Shaping an antibody against Protein yippee-like PJ691.02

Our target is Protein yippee-like PJ691.02, from Schizosaccharomyces pombe.

Target sequence: MGRYYPVHLKSRCYVCAKCKTHLAFKGHLLSHDYRGKNGPACLFKRVENVIEMEPKTEQMSTGRFIVRHIHCCRCHTYIGWKYVSSYEPSQKFKDGHYILEMQDAVLQRDDPEPDDCFIHPPITFLSSSFS

Starting antibody Fv: VH: EVQLVQSGAEVKKPGASVKVSCKASGYISTGDSIHWVRQAPGQGLEWIGGIFMGYGNTFYRRKFQGRVTMTADTSTSTVYMELSSLRSEDTAVYYCARELEDFPDALGYWGQGTLVTVSS VL: DVQVTQSPSSLSASVGDRVTITCRSSQSNWFDSNDNALSWYLHKPGKAPQLLIYEASKRVSGVPDRFSGSGSGTDFTLTISSLQPEDFATYYCQQEYFNQYTFGQGTKVEIK

The two are predicted to dock like this:
């Protein structure tokens, strides 16, 4: 039984509200003009320490998208989704970016001590295709 | 020590564009951001937008969306703000300011300001 | 857009007076663990603004301890416990909300 070790992010990052796993660097926030199923949501350039589910085609208010729903890698709480592909040309700017539902994330200001972080996943895990 | 030195005063006609530079001395961390704030005569401070140096992401106040572009040249430690379709109400002193990780969500260091005058 | 309102817009005071300036925001920083992304600046004509207080209550190194900040959520206060001649200036609060920065309209502190 193997465990994934979350990547450590510097202070000023969004963390899982439930387990405090680091999710997204504050500087990667692209827009706060989104809404998820449970309230406010934000678009991020990159997100860490999540499990991406199988791609699904979904109809949303702005069009049809192929998305991968994402969950916290540690506590498995639903976090939001990744835009894999947009059917509408006007929405292509979302491709490869992530939505975090902000009820499930908290901006943490203080940089935690390194011993408060889990061991980072091995590089071979990140470069491997066996997920 | 970080210092921000801005380009000199500009006089422009309505409809033109202006590009103001802001050169940072010393090292800029990837977590730092450079912001632009203006003050029109008799008015308060107005945030225009910012750019995160290590990520290149820009954030603009909605009022300026579509008229402002901020860019960075990391090789010269210089940030630029370009404001297009100038109007007389864009006459202001334009400041660049740096947010450091030490003072989160605040603008800790400021340039000297650049007067931009828009007149016919 | 977030609205940030200062009160009063101006005031007259004498050296030695206690001065209180308030800042009210239309949005709390509900997403922030501290809910206090609010800073205070001093601005004199012909000079760049100077940061005094960050995170609602933390003084920047070198700022005199007569300056203090307090508050959280949507209501914040800057207090100058004993006004000095160099303190006559315009003061601004500024809130950060999801990488949007909003200044209050300013409070001019004038010598009586």
């Amino acid at each position: 039984m193997g465990r994934y070790y979350p990547v450590h992010l510097k202070s000023r990052c969004y963390v899982c509200a439930k387990c405090k796993t680091h999710l997204a660097f504050k500087g990667h926030l692209l827009s706060h003009d989104y809404r998820g199923k449970n309230g406010p949501a934000c678009l991020f350039k990159r997100v860490e320490n999540v499990i991406e589910m199988e791609p699904k085609t979904e109809q949303m208010s702005t069009g049809r998208f192929i998305v991968r729903h994402i969950h916290c890698c540690r506590c498995h709480t639903y976090i939001g989704w990744k835009y894999v592909s947009s059917y509408e040309p006007s929405q292509k700017f979302k491709d490869g970016h992530y939505i975090l539902e902000m009820q499930d994330a908290v901006l943490q200001r203080d940089d935690p001590e390194p011993d408060d972080c889990f061991i980072h996943p091995p590089i071979t895990f990140l470069s491997s295709s066996f997920s | 020590e970080v210092q921000l030195v801005q380009s000199g005063a500009e006089v422009k006609k309505p409809g033109a564009s202006v590009k103001v530079s802001c050169k940072a001395s010393g090292y800029i961390s990837t977590g730092d951001s450079i912001h632009w704030v203006r003050q029109a005569p008799g008015q308060g401070l107005e945030w225009i937008g910012g750019i995160f140096m290590g990520y290149g992401n820009t954030f603009y106040r909605r009022k300026f969306q579509g008229r402002v572009t901020m860019t960075a040249d990391t090789s010269t430690s210089t940030v630029y703000m370009e404001l297009s379709s100038l109007r007389s109400e864009d006459t202001a002193v334009y400041y660049c300011a740096r947010e450091l990780e030490d003072f989160p969500d605040a603008l800790g260091y400021w340039g000297q300001g650049t007067l931009v005058t828009v007149s016919s | 857009d977030v609205q940030v309102t200062q009160s009063p817009s101006s005031l007259s005071a004498s050296v030695g007076d206690r001065v209180t300036i308030t800042c009210r925001s239309s949005q709390s920083n509900w997403f922030d663990s501290n809910d206090n992304a609010l800073s205070w600046y001093l601005h004199k004509p012909g000079k760049a603004p100077q940061l005094l207080i960050y995170e609602a209550s933390k003084r920047v190194s070198g700022v005199p301890d007569r300056f203090s900040g307090s508050g959280s959520g949507t209501d914040f206060t800057l207090t100058i416990s004993s006004l000095q001649p160099e303190d006559f200036a315009t003061y601004y609060c500024q809130q950060e909300y999801f990488n949007q920065y909003t200044f209050g309209q300013g409070t001019k502190v004038e010598i009586k």

Every structure and binding effect we discuss is a computed prediction, and none has been measured.

We begin with H:F52S, H:F59Y, L:W30Y and L:N36W, where H: and L: mark the antibody's heavy and light chains, each numbered sequentially, and target residues carry no prefix. H:F52 rests against G27, H:F59 against L29 and L30, and L:W30 against P40 and M102, while L:N36 grazes R109. This variant ranks lower, so we keep the starting design. It cannot be placed reliably on the target, though we might suspect that shrinking H:F52 and L:W30 sacrifices useful packing.

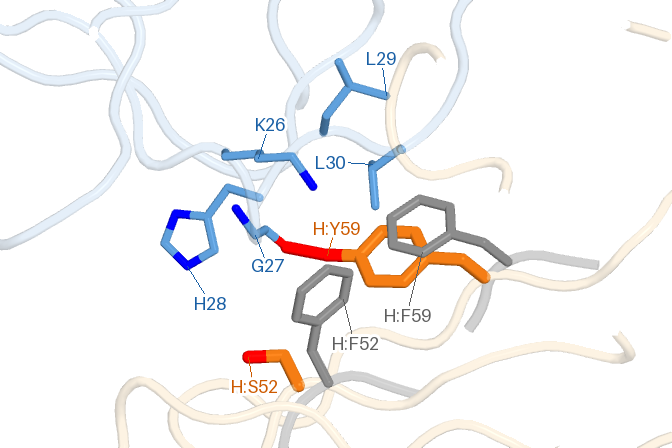
H:F59Y and H:F52S beside target K26 through L30, with old side chains in gray, new ones in orange and target residues in blue. Throughout, dashed lines are the polar contacts of just the one model drawn; the discussion ignores those that don't recur across predictions.

Now take H:G31Y and H:G108A, which replace glycines in CDR-H1 and CDR-H3 that have no lasting contact with the target. The modelled interface improves, and the pair becomes part of the running best. H:Y31 lies against K10 and F25, while H:A108 stays out of contact. The ring may add packing, or alanine may steady its loop; we cannot separate the two.

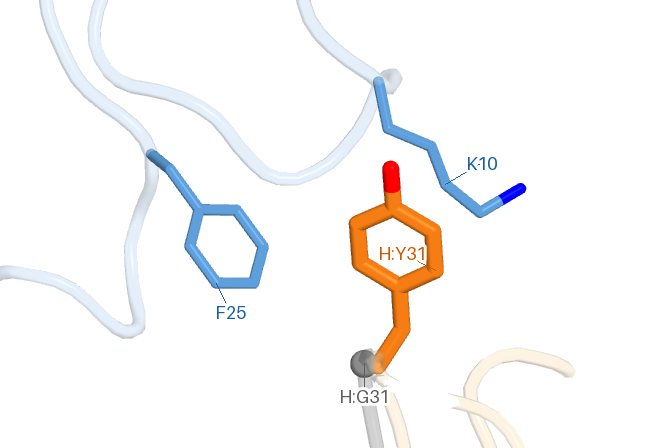
H:G31Y with target K10 and F25.

From there we try H:P104W and L:S33T. The proline leans on R12, and the serine shares a backbone hydrogen bond with L107. Predicted binding hardly changes, and neither replacement is kept. The antibody shifts, with H:W104 spreading over S11, R12 and L107 through R109, and L:T33 meeting V106. However, H:D105 loses its salt bridge to R12, which may cancel the benefit of broader packing.

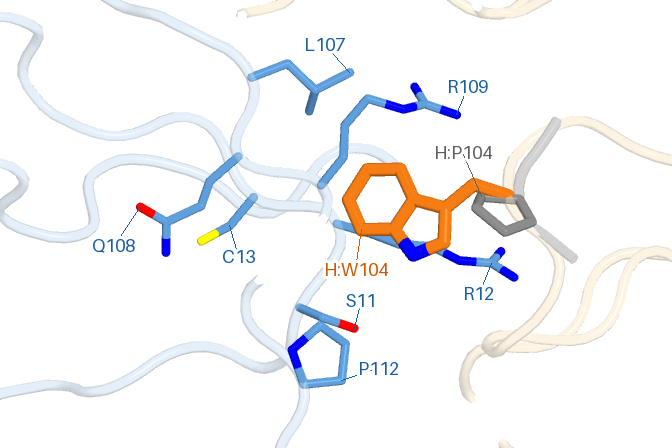
H:P104W near target S11, R12 and L107 through R109, with the earlier antibody overlaid on the new pose.

Consider H:Y55F with L:D35Y. The tyrosine, in CDR-H2, sits against F25 and H28, and the aspartate has no regular target partner. Together the replacements are predicted to diminish binding sharply, and we drop them. No dependable pose emerges to tell us whether the missing hydroxyl or the new light-chain ring is responsible.

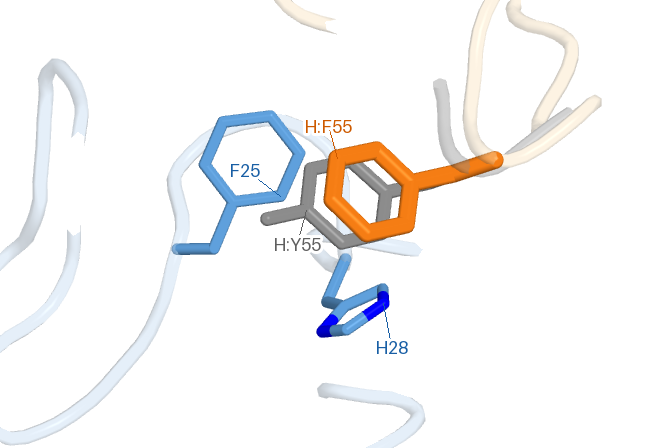
H:Y55F beside target F25 and H28, with the earlier antibody overlaid on the new pose.

Next come H:N57L and L:S33M. The asparagine hydrogen-bonds to the backbone of G27, and the serine's backbone pairs with that of L107. This variant ranks far lower and is set aside. Its placement is uncertain, but a leucine side chain cannot make the asparagine's hydrogen bond. That is a plausible cost, although the methionine may also contribute.

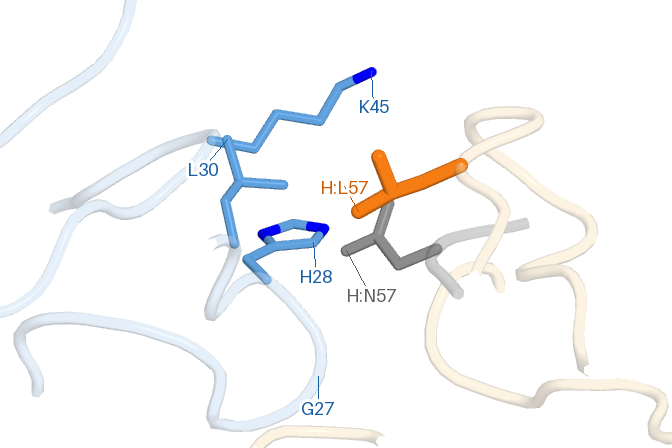
H:N57L among target G27, H28, L30 and K45.

What about H:Y31D, H:F52Y, L:F31Y and L:D32N? Beforehand, H:Y31 touches K10 and F25, H:F52 covers G27, L:F31 contacts Y14 and L107, and L:D32 forms a salt bridge with R109. The ranking is about level, so the running best stands. In a shifted pose, H:D31 hydrogen-bonds to S11, H:Y52 stays on G27, L:Y31 hydrogen-bonds to Y14 and reaches M102, and L:N32 meets V106. The new polar contacts may roughly repay those given up.

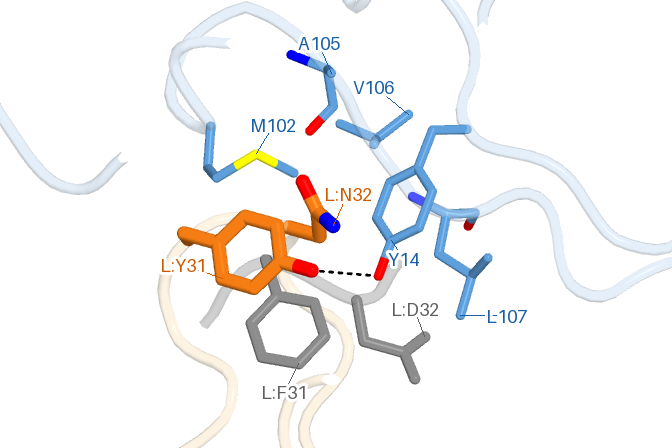
L:F31Y and L:D32N near target Y14, M102, V106 and L107, with the earlier antibody overlaid on the new pose.

We turn to H:F52D, H:D105Y, L:N99Q and L:Q100S. H:F52 lies over G27, and H:D105 makes salt bridges with R12, K26 and R109. L:N99 hydrogen-bonds to both the backbone and side chain of K26, while L:Q100 brushes H32. The modelled interface deteriorates severely, and we discard the variant. Without a trustworthy pose we can only infer a cause, but removing a negative charge from among these basic residues is a natural suspect.

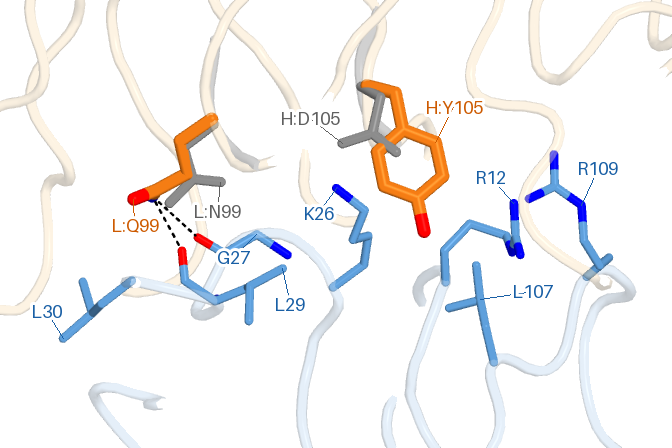
H:D105Y and L:N99Q near target R12, K26, G27 and R109, with the earlier antibody overlaid on the new pose.

Another variant combines H:Y31D, H:D105E, L:D32N and L:N34G. Recall that H:Y31 rests on K10 and F25, H:D105 pairs with R12, K26 and R109, and L:D32 pairs with R109, which L:N34 only skims. Predicted binding is much the same, and nothing carries forward. The pose moves: H:D31 hydrogen-bonds to S11 but approaches the similarly charged D111, L:N32 hydrogen-bonds to Y14, and L:G34 has no stable partner. H:E105 retains the salt bridges to R12 and R109, suggesting that a longer acid can do much of the aspartate's job.

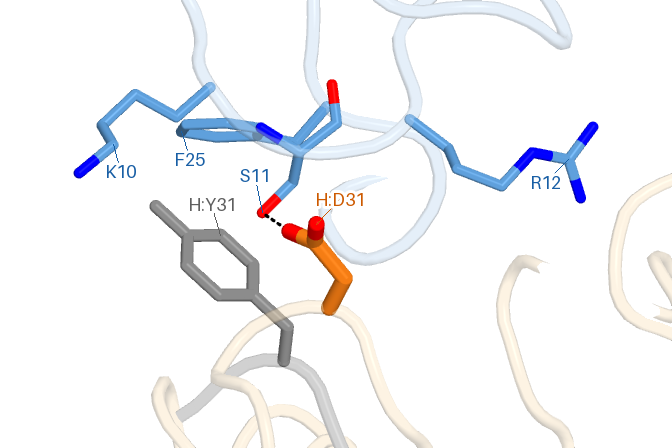
H:Y31D with target K10, S11, R12 and F25.

Now we pair H:P104L with L:F98W. The proline contacts R12, and the phenylalanine, in CDR-L3, sits among Y14, L29, H32, C42 and M102. The variant ranks far below the running best and is dropped. No convincing pose is found. Tryptophan may be too bulky for the phenylalanine's site, though the leucine's share of the loss is unknown.

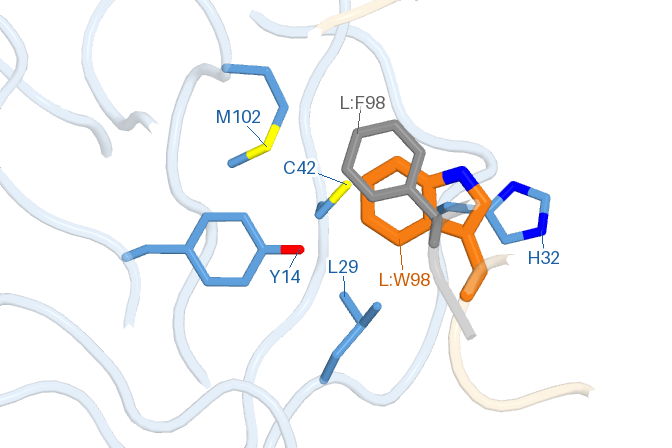
L:F98W among target Y14, L29, H32, C42 and M102.

H:Y31D, H:D105E and L:D32N return, this time with L:W30Y. The tryptophan lies on P40 and M102, H:Y31 on K10 and F25, and the aspartates make the salt bridges we have already met. The ranking barely moves, leaving the running best in place. As the antibody shifts, H:D31 touches K10 and S11, H:E105 pairs with R12 and R109, and L:N32 hydrogen-bonds to Y14. L:Y30 loses steady contact, but L:F31 takes over at P40, which may compensate.

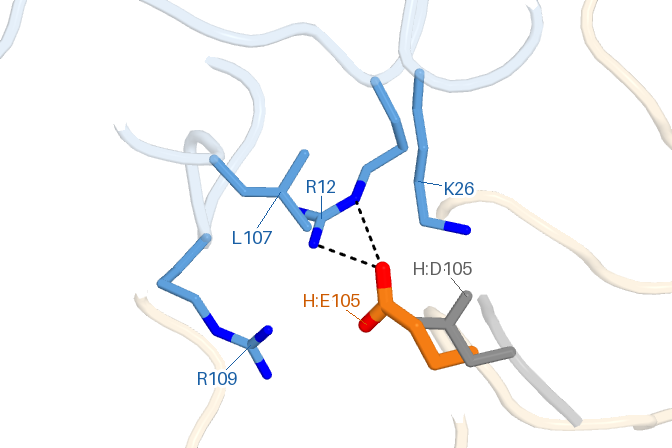
H:D105E with target R12, K26, L107 and R109.

Suppose H:Y31D comes with L:S33W instead. We are replacing the ring on K10 and F25, and the serine whose backbone bonds to L107. These replacements are predicted to diminish binding, and we leave them behind. L:W33 reaches L107, Q108, F130 and S131, while H:D31 bonds to S11 but sits near the acidic D116. The pose also shifts, separating H:D105 from K26 and H:Y55 from H28. Those disruptions may outweigh what the large ring gains.

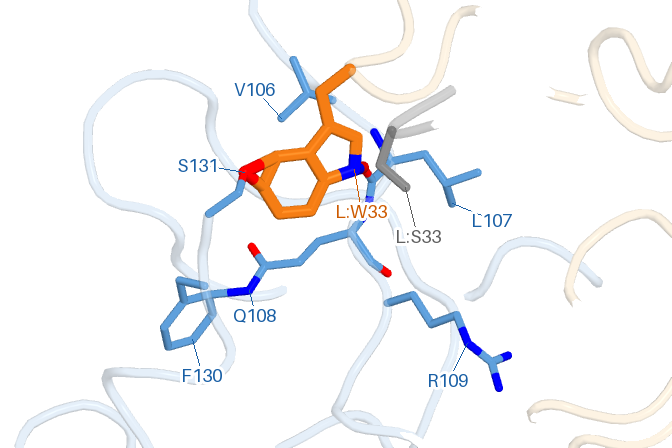
L:S33W beside target V106 through R109, F130 and S131.

Our next set is H:E101F, L:E96L, L:F98E and L:Q100L. H:E101 and L:Q100 make only glancing contact with K10 and H32, respectively. L:E96 has a salt bridge to K26, and L:F98 occupies the site around L29 and C42. Here the modelled interface deteriorates greatly, and the set is rejected. The pose is unresolved, but losing a salt bridge and putting a charge into a largely nonpolar site are both likely penalties.

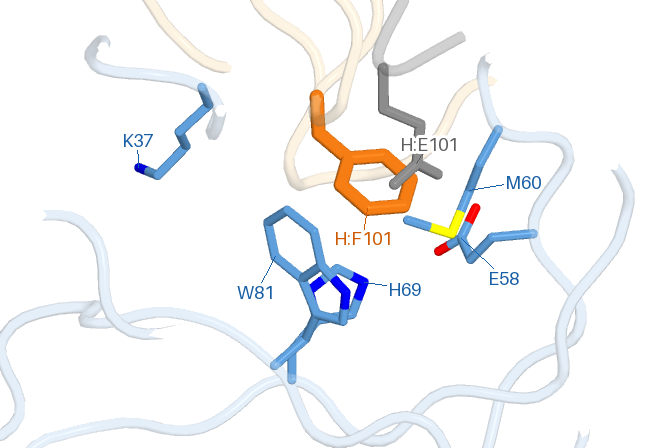
H:E101F with target K37, E58, M60, H69 and W81, with the earlier antibody overlaid on the new pose.

Then we have H:Y31S, H:F52Y, L:F31Y and L:Q100E. Going in, H:Y31 contacts K10 and F25, H:F52 contacts G27, L:F31 contacts Y14 and L107, and L:Q100 just reaches H32. This variant ranks higher and becomes the running best. In its shifted pose, H:Y52 covers F25 as well as G27, and L:E100 hydrogen-bonds to H32. L:Y31 takes P40 and M102 over from L:W30, while H:S31 merely grazes S11. Both new tyrosines appeared earlier in a level variant, so the serine or the firmer H32 contact may matter, but neither is tested alone.

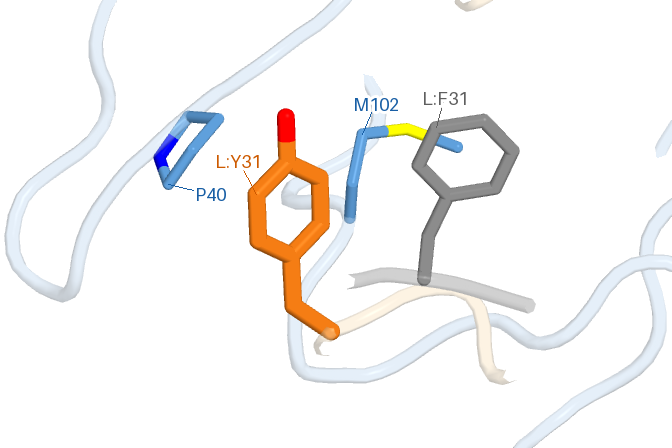
L:F31Y near target P40 and M102, with the earlier antibody overlaid on the new pose.

On that background we make L:S33I and L:E100W. The serine now lightly touches V106, and the glutamate hydrogen-bonds to H32 and rests against it. The pair is predicted to boost binding, and we keep both. L:I33 nestles against V106 and Q108 and restores this position's backbone bond to L107, while L:W100 lies against H32. L:W30 reclaims P40 and M102 from L:Y31. Isoleucine's branched, nonpolar side chain may suit this target strand, and an aromatic ring may suit the histidine, though the credit belongs to the pair.

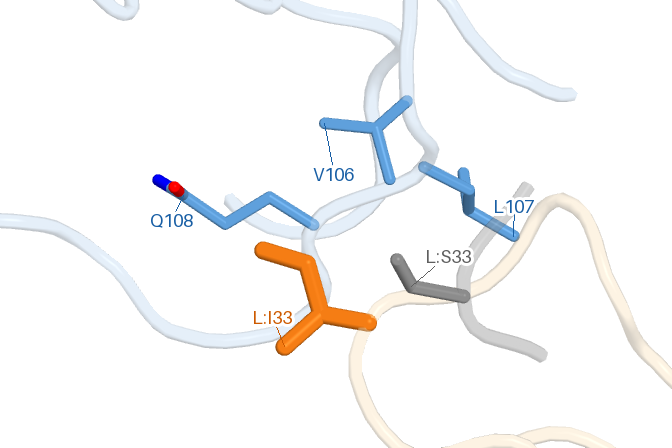
L:S33I alongside target V106, L107 and Q108.

That gives us the best design overall, carrying H:G31S, H:F52Y, H:G108A, L:F31Y, L:S33I and L:Q100W. It ranks far higher than the start, with moderate confidence in its predicted interface.

Its sequences: VH: EVQLVQSGAEVKKPGASVKVSCKASGYISTSDSIHWVRQAPGQGLEWIGGIYMGYGNTFYRRKFQGRVTMTADTSTSTVYMELSSLRSEDTAVYYCARELEDFPDALAYWGQGTLVTVSS VL: DVQVTQSPSSLSASVGDRVTITCRSSQSNWYDINDNALSWYLHKPGKAPQLLIYEASKRVSGVPDRFSGSGSGTDFTLTISSLQPEDFATYYCQQEYFNWYTFGQGTKVEIK

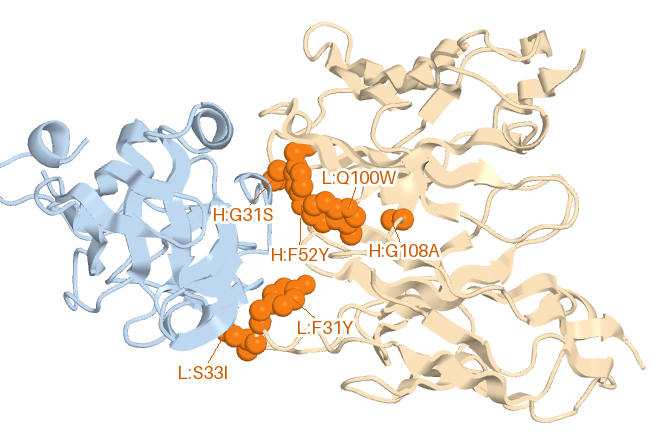
The whole final complex, with the target in pale blue, the antibody in pale orange and side chains that differ from the start as orange spheres.

So what does this target want? The predictions favor acids facing its basic residues: H:E99 at R12, H:D105 and L:E96 at K26, and L:E55 at R109. They favor aromatic packing, with H:Y52, H:Y55 and H:F59 along the stretch from F25 to L29, L:W30 on P40 and M102, L:F98 among L29, H32 and C42, and L:W100 on H32. Short amides at H:N57 and L:N99 bond to the backbones of G27 and K26. CDR-L1 pairs with the backbone of L107 through L:Y31 and L:I33, and at the latter position the isoleucine variant fares better than those carrying threonine, methionine or tryptophan.

Because the replacements come in groups, the cautions are tentative. The predictions discourage removing the acids around K26, putting extra bulk or charge at L:F98, shrinking the ring at H:52, and stripping the polar groups from H:Y55 or H:N57. They favor added packing where it leaves the existing salt bridges and backbone bonds intact.